# Tuning a nanobody against quinol monooxygenase YgiN

The target is quinol monooxygenase YgiN from Streptomycetaceae.

Target sequence: MPLTVVARFEAGPGQEDRLRTELEAMIEPSVDEPGCLAYELYVDPNRPGRMAVVEEWTCRPAFERHAAGAYRRRVADLLAGPVTVQYLTES

Starting nanobody, numbered sequentially: QWQLVESGGGLVQAGGSLRLSCTASGFTISKHKMGWYRQTAGNEREWVAFINRSGDTLYADSVKGRFTISRDNAKNTVYLQMNSLKPEDTAVYYCAALFSRTREISWGQGTPVTVSS

Predicted starting complex, target first:
Amino acid sequence: MPLTVVARFEAGPGQEDRLRTELEAMIEPSVDEPGCLAYELYVDPNRPGRMAVVEEWTCRPAFERHAAGAYRRRVADLLAGPVTVQYLTES
Amino acid sequence: QWQLVESGGGLVQAGGSLRLSCTASGFTISKHKMGWYRQTAGNEREWVAFINRSGDTLYADSVKGRFTISRDNAKNTVYLQMNSLKPEDTAVYYCAALFSRTREISWGQGTPVTVSS
């Protein structure tokens, strides 16, 4: 069953451009992952340190492998807090 | 125009094998994630196997160890080798090109596979 998630990232003070750059760089590798059905980056126009990735994955294990990937470690120092993951629909 | 054309379907006894082929025109398959789906009457198409641009694969649990997705870039063709076929594998099989950045899937016309007991 396809899984849709929203992953939310909030930049630490002064890290907004660096975080956006890192998340933009992950678009192409993420869309190429075999289980990725959709991967779209959004930036809040009124709060540019707040970003979201709307993702669709063919199954939960495919998302979990993605979320455990090295890019999450690369951006960890740029964040104000942990990544928030919201699961939308699994049916 | 982009087109995907499947072939290789047919009738086979349980335990048998088939190889499905999907030839693309209008685009280069090695630049896209490719996959196979299947559909039984009255149900939605279900995912079977994917192969990404790097050659990494992913299989549905119901076919792991029995089916293999592969591609031949020189022939612009994706294959699904189906071994140890079961009656439950009876379906119309569709080749797909996936455009995950835009949530688009381009479909072939489908090739029917019937597995008799």

All effects on binding described here, like the structures behind them, are computed predictions rather than laboratory measurements.

## Around CDR3 and CDR1

Q: How does the nanobody fare with phenylalanine in place of Ser100 and lysine in place of Arg103?

A: Predicted binding is greatly reduced, so the starting design remains the baseline. In its CDR3, Ser100 hydrogen-bonds to the target's Cys36 backbone, and Arg103 forms a salt bridge with target Glu56. The candidate cannot be placed reliably on the target, leaving the cause uncertain.

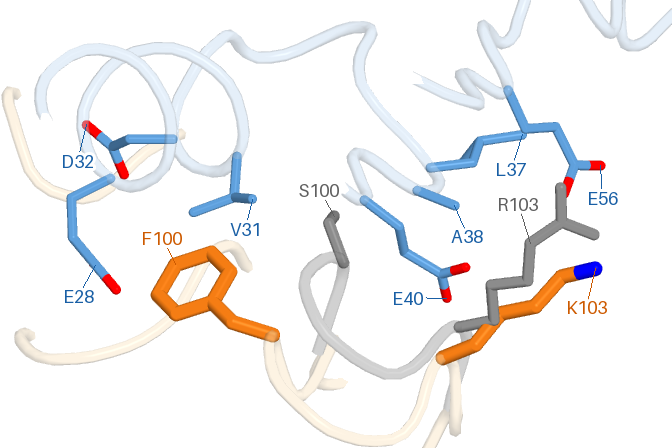
Phenylalanine at 100 and lysine at 103 are overlaid on the baseline pose near target Val31, Leu37 and Glu56, with old side chains gray, new ones orange and target residues blue. The close-ups each come from a single predicted structure, whose polar contacts are dashed; the text counts only contacts that most of the models share.

Q: What about serine in place of Lys31 and proline in place of Ser100?

A: Computed binding goes up, and this candidate becomes the baseline. Pro100 gives up serine's hydrogen bond but rests against target Val31, Cys36 and Leu37, while binder Arg103 switches from target Glu56 to Glu40. Proline's compact ring may suit this nonpolar patch and stiffen the loop. Binder position 31 makes no lasting contact either way, though it could still contribute.

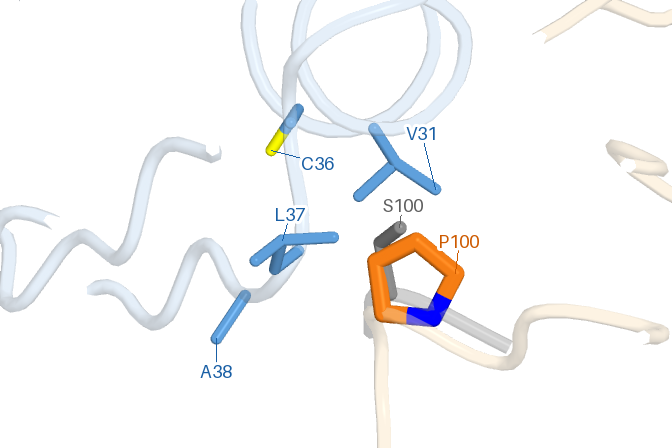
Proline in place of Ser100 is shown with target Val31, Cys36, Leu37 and Ala38.

Q: What follows from asparagine in place of both Lys33 and Asp56, tyrosine in place of Phe99 and aspartate in place of Arg103?

A: The modelled interaction gets much weaker, with no dependable pose. In the baseline, Lys33 of CDR1 hydrogen-bonds to the backbone of target Val31, Glu33 and Cys36, which asparagine may be too short to reach. Aspartate at 103 would also bring a negative charge toward target Glu40.

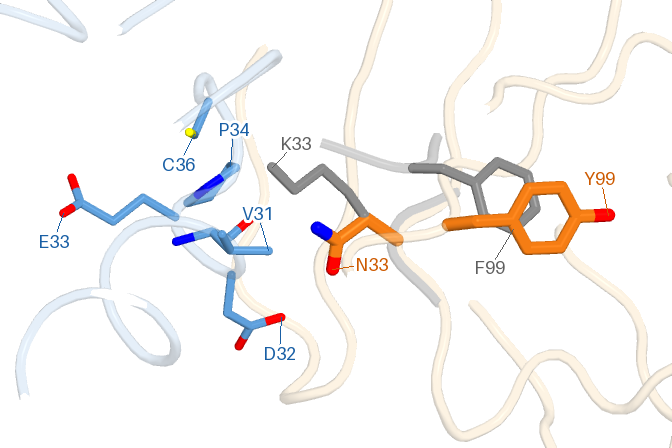
Asparagine at 33 and tyrosine at 99 are overlaid near target Val31, Glu33 and Cys36.

Q: And phenylalanine in place of Lys33, aspartate in place of Arg53, methionine in place of Phe99 and lysine in place of Arg101?

A: This set is predicted to diminish binding sharply. Binder Arg53 pairs with target Glu28 and Asp32, and binder Arg101 also reaches Glu28. No clear complex emerges, but aspartate would plausibly repel these acids, and a phenyl ring cannot donate lysine's hydrogen bonds.

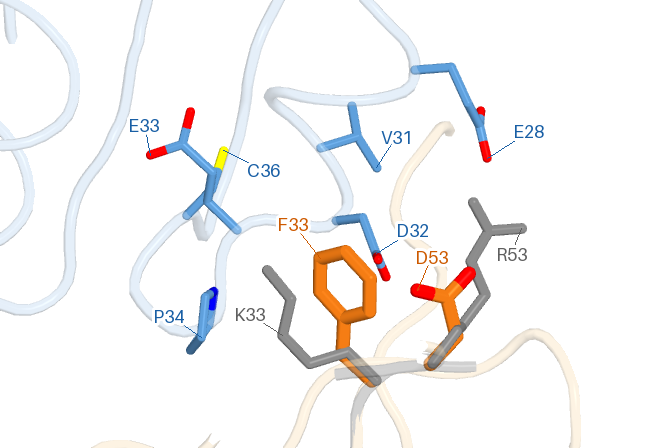
Phenylalanine at 33 and aspartate at 53 are overlaid near target Glu28, Asp32 and Glu33.

Q: What happens with phenylalanine in place of Pro100 and asparagine in place of Arg103?

A: Computed binding goes down. Phe100 lies against target Glu28, Val31 and Asp32, leaving Cys36 and Leu37. Asn103 trades a salt bridge for a hydrogen bond to the target's Tyr39 backbone. Binder Asn52 and Ser54 lose hydrogen bonds to target Asp32, and binder Arg101 loses its salt bridge, perhaps because the ring intrudes on the acidic patch.

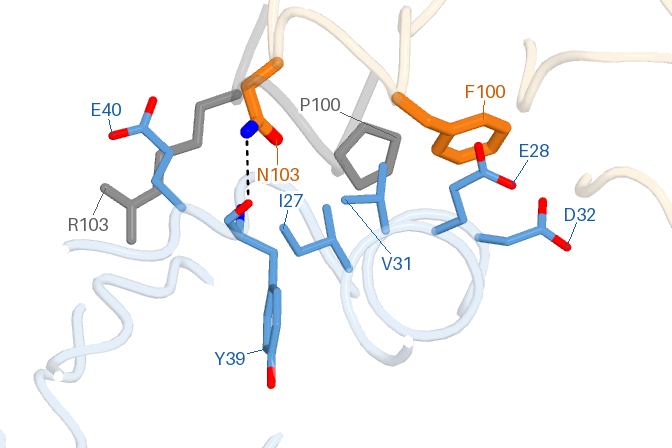
Phenylalanine at 100 and asparagine at 103 appear with target Glu28, Asp32, Tyr39 and Glu40.

## CDR2 and its neighbours

Q: What is the effect of threonine in place of Arg53 and phenylalanine in place of Leu58?

A: Predicted binding falls steeply, and the nanobody finds no convincing position. Threonine cannot reproduce arginine's salt bridges to the target helix. Leu58 sits against target Pro34, where a larger ring might also fit poorly.

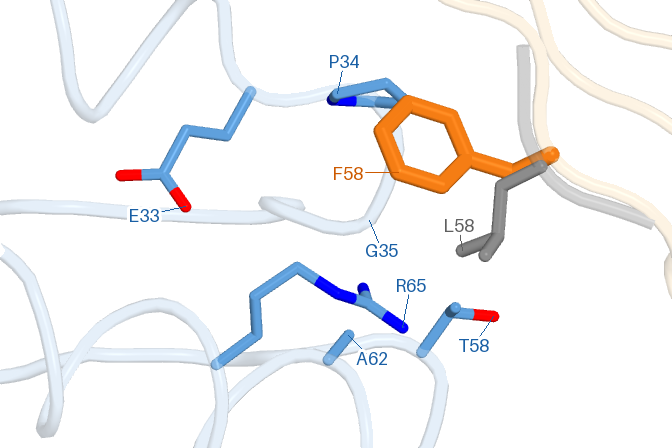
Phenylalanine in place of Leu58 is overlaid near target Pro34, Gly35 and Thr58.

Q: How about tyrosine in place of Lys33, leucine in place of Asn52, asparagine in place of Ser54 and lysine in place of Arg103?

A: The modelled interaction is far weaker, and its geometry is unresolved. Baseline Asn52 and Ser54 both hydrogen-bond to target Asp32, which leucine's side chain cannot do. Losing the amino group of binder Lys33 may add to the cost.

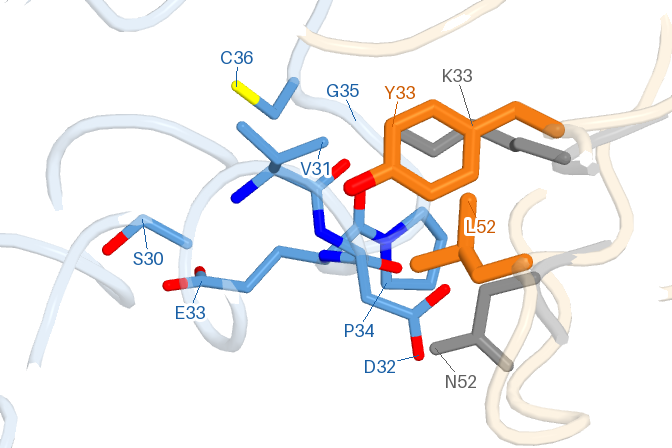
Tyrosine at 33 and leucine at 52 are overlaid near target Asp32, Glu33 and Pro34.

Q: What comes of arginine in place of Thr57 and threonine in place of Leu58?

A: Predicted binding is essentially unchanged, and the baseline stays. Position 57 only grazes target Pro34 either way, and the new threonine keeps leucine's contact with that proline. Binder Arg101 gains contact with target Ile27, while binder Phe50 leaves Pro34 and binder Asn52 loses a hydrogen bond to target Asp32.

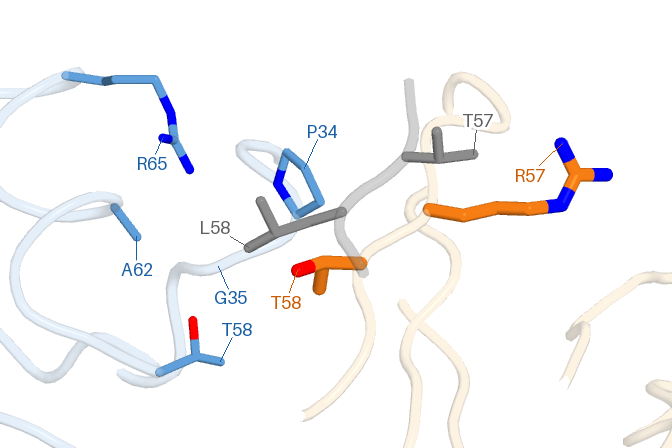
Arginine at 57 and threonine at 58 appear with target Pro34, Gly35 and Ala62.

Q: What if the nanobody has methionine in place of Lys33, tryptophan in place of Phe50, tyrosine in place of Thr57 and valine in place of Pro100?

A: Computed binding drops a long way, with no trustworthy pose. Methionine approaches lysine's length but lacks its charged, hydrogen-bonding tip. Tryptophan may also crowd the spot where Phe50 meets target Pro34, Leu37 and Thr58.

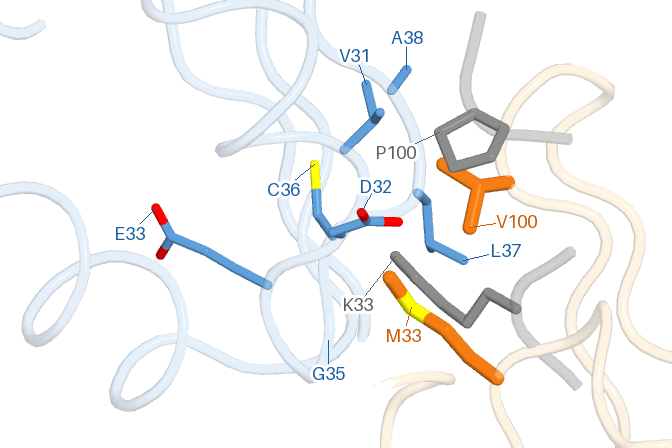
Methionine at 33 and valine at 100 appear with target Val31, Cys36 and Leu37.

Q: And tyrosine in place of Phe50, serine in place of Asn52, lysine in place of Arg53 and phenylalanine in place of Leu58?

A: Predicted binding is much reduced, although each replacement is conservative. Serine is shorter than asparagine, and lysine lacks arginine's forked tip, so the bonds to target Asp32 may depend on shape as well as polarity. Without a settled pose, that remains a guess.

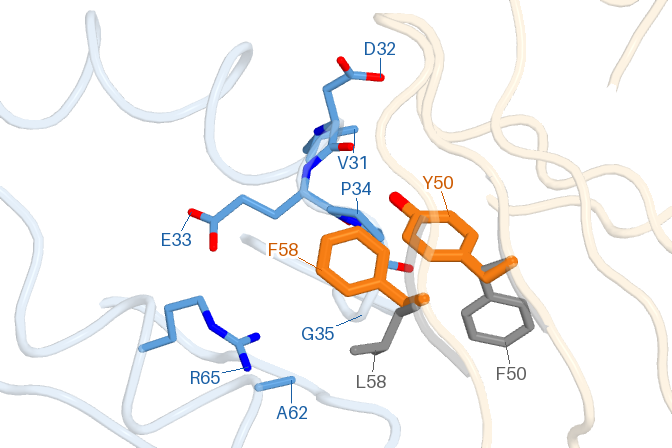
Tyrosine at 50 and phenylalanine at 58 are overlaid near target Pro34, Gly35 and Arg65.

## Across CDR3 and CDR2

Q: What results from threonine in place of Phe50, isoleucine in place of both Leu98 and Thr102, and glutamine in place of Phe99?

A: The modelled interaction gets stronger, making this the new baseline. Thr50 hydrogen-bonds to the target's Pro34 backbone, and Ile98 gains a nonpolar contact with target Leu37. Gln99 only brushes that leucine, and Ile102 has no stable partner. The gains may outweigh some lost contacts with target Asp32, but no single replacement can be credited.

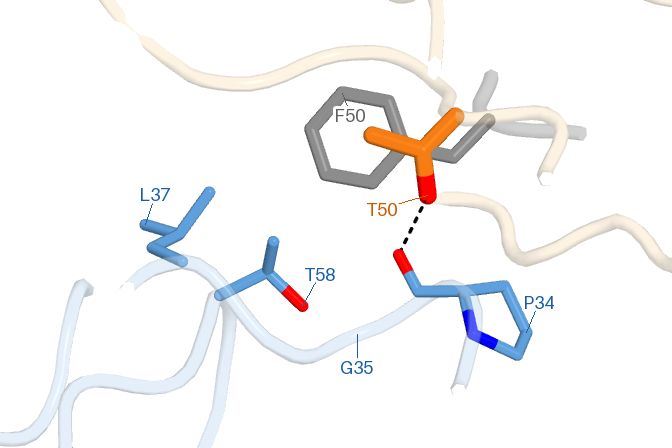
Threonine in place of Phe50 is shown with target Pro34, Gly35, Leu37 and Thr58.

Q: What about asparagine in place of His32, phenylalanine in place of Gln99, arginine in place of Pro100 and glutamate in place of Arg101?

A: Computed binding goes down sharply. Of the target patch that proline covers, Arg100 keeps only Val31. Glu101 loses the salt bridge to target Glu28, as expected when a charge is reversed, and binder Thr50 loses its hydrogen bond.

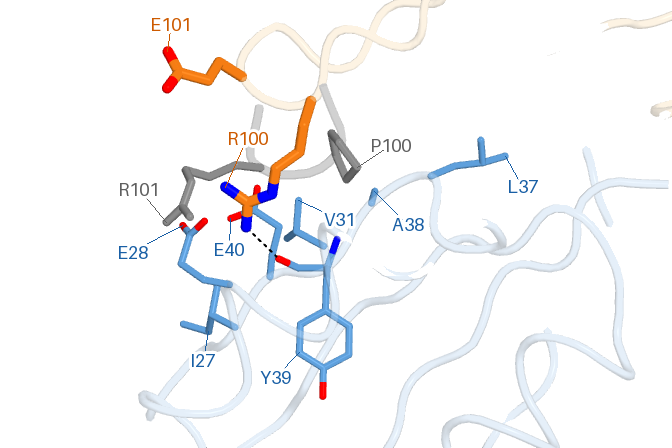
Arginine at 100 and glutamate at 101 appear with target Glu28, Val31 and Leu37.

Q: How does a candidate fare with asparagine in place of His32, phenylalanine in place of Thr50, histidine in place of Ile98 and tyrosine in place of Pro100?

A: Predicted binding is heavily reduced, and no reliable arrangement appears. Ile98 and Pro100 both touch target Leu37 in the baseline. Histidine may be too polar for that surface, and tyrosine too large.

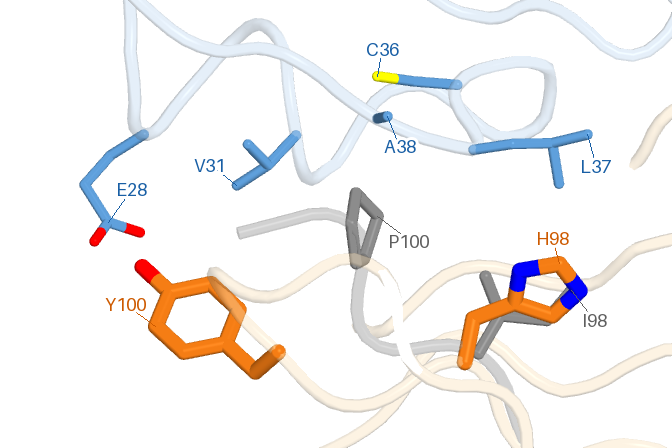
Histidine at 98 and tyrosine at 100 are overlaid near target Val31, Leu37 and Ala38.

Q: And asparagine in place of Ser31, phenylalanine in place of Thr50, lysine in place of Arg53 and leucine in place of Pro100?

A: These replacements are predicted to diminish binding greatly. They remove threonine's hydroxyl, arginine's forked tip and proline's rigidity together, and the pose is too uncertain to say which matters most.

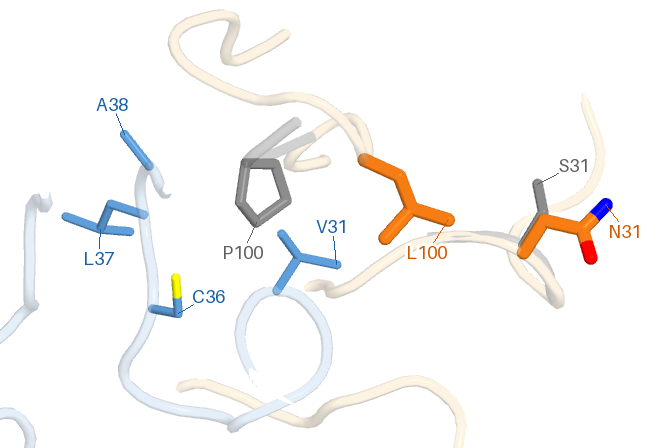
Asparagine at 31 and leucine at 100 are overlaid with target Val31, Cys36 and Leu37.

Q: What happens with asparagine in place of His32 and leucine in place of Pro100?

A: The modelled interaction gets much weaker. Leu100 still meets target Val31 and Leu37 but loses Cys36 and Ala38, and binder Thr50 no longer hydrogen-bonds to target Pro34. This suggests that proline's shape matters beyond its nonpolar character. Binder position 32 has no steady contact, but an indirect effect is possible.

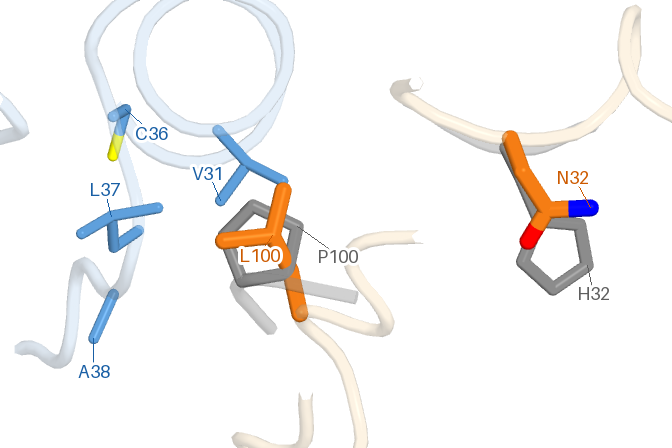
Asparagine at 32 and leucine at 100 appear with target Val31, Cys36, Leu37 and Ala38.

Q: What follows from lysine in place of Asn52, valine in place of Asp56, tyrosine in place of Ile98 and tryptophan in place of Arg103?

A: Computed binding is far lower, with no credible placement. In the baseline, Asn52 bonds to the target's Asp32 backbone, and Arg103 again pairs with target Glu56. Tryptophan cannot form that salt bridge, and lysine may be too long for asparagine's role.

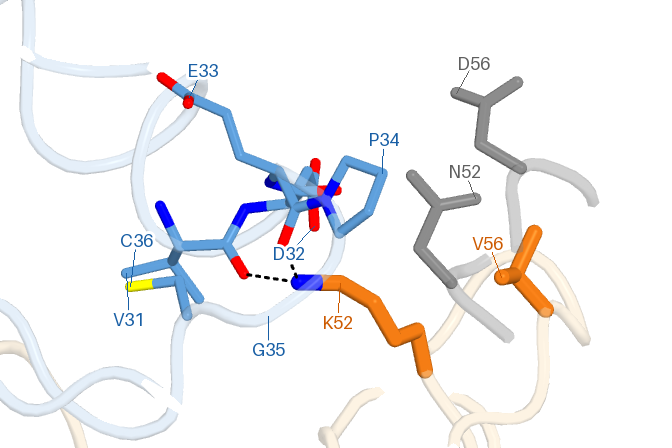
Lysine at 52 and valine at 56 appear with target Asp32, Glu33 and Pro34.

Q: How about isoleucine in place of Asn52, tyrosine in place of Asp56, phenylalanine in place of Thr57 and asparagine in place of Arg103?

A: Predicted binding is strongly reduced. The new contacts cannot be read with confidence, but isoleucine removes a hydrogen-bonding side chain beside target Asp32, and asparagine removes the charge facing target Glu56. Either could contribute.

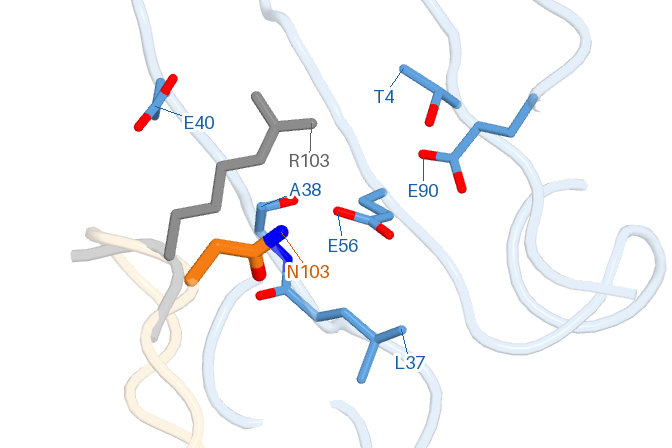
Asparagine in place of Arg103 is overlaid near target Ala38, Glu40 and Glu56.

## The whole interface

The best design carries Ser31, Thr50, Ile98, Gln99, Pro100 and Ile102. Its predicted binding is greatly improved over the start, though the modelled interface is only moderately certain.

Final nanobody: QWQLVESGGGLVQAGGSLRLSCTASGFTISSHKMGWYRQTAGNEREWVATINRSGDTLYADSVKGRFTISRDNAKNTVYLQMNSLKPEDTAVYYCAAIQPRIREISWGQGTPVTVSS

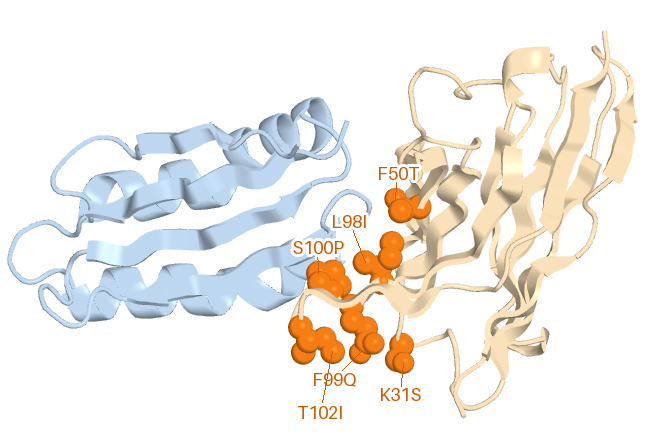
The final complex shows the target in pale blue and the nanobody in pale orange, with side chains that differ from the start as orange spheres.

The predictions favor positive charge facing the target's acids: binder Arg53 toward Glu28 and Asp32, Arg101 toward Glu28, and Arg103 toward Glu56 or Glu40. They also favor hydrogen-bond donors along the target backbone from Val31 to Cys36, supplied by binder Lys33, Thr50 and Asn52.

The nonpolar patch around target Leu37 appears to suit a compact, rigid proline at binder position 100, with Ile98 alongside. Binder Trp47 lies on target Thr58 and Cys59, while binder Asp56 and Leu58 rest against target Pro34.

Binder positions 57 and 58 tolerate some change. The predictions disfavor candidates that replace Lys33 or Asn52, put a larger side chain at 100, or exchange the interface arginines, even for lysine. Because the replacements all come in groups, each of these preferences is an inference.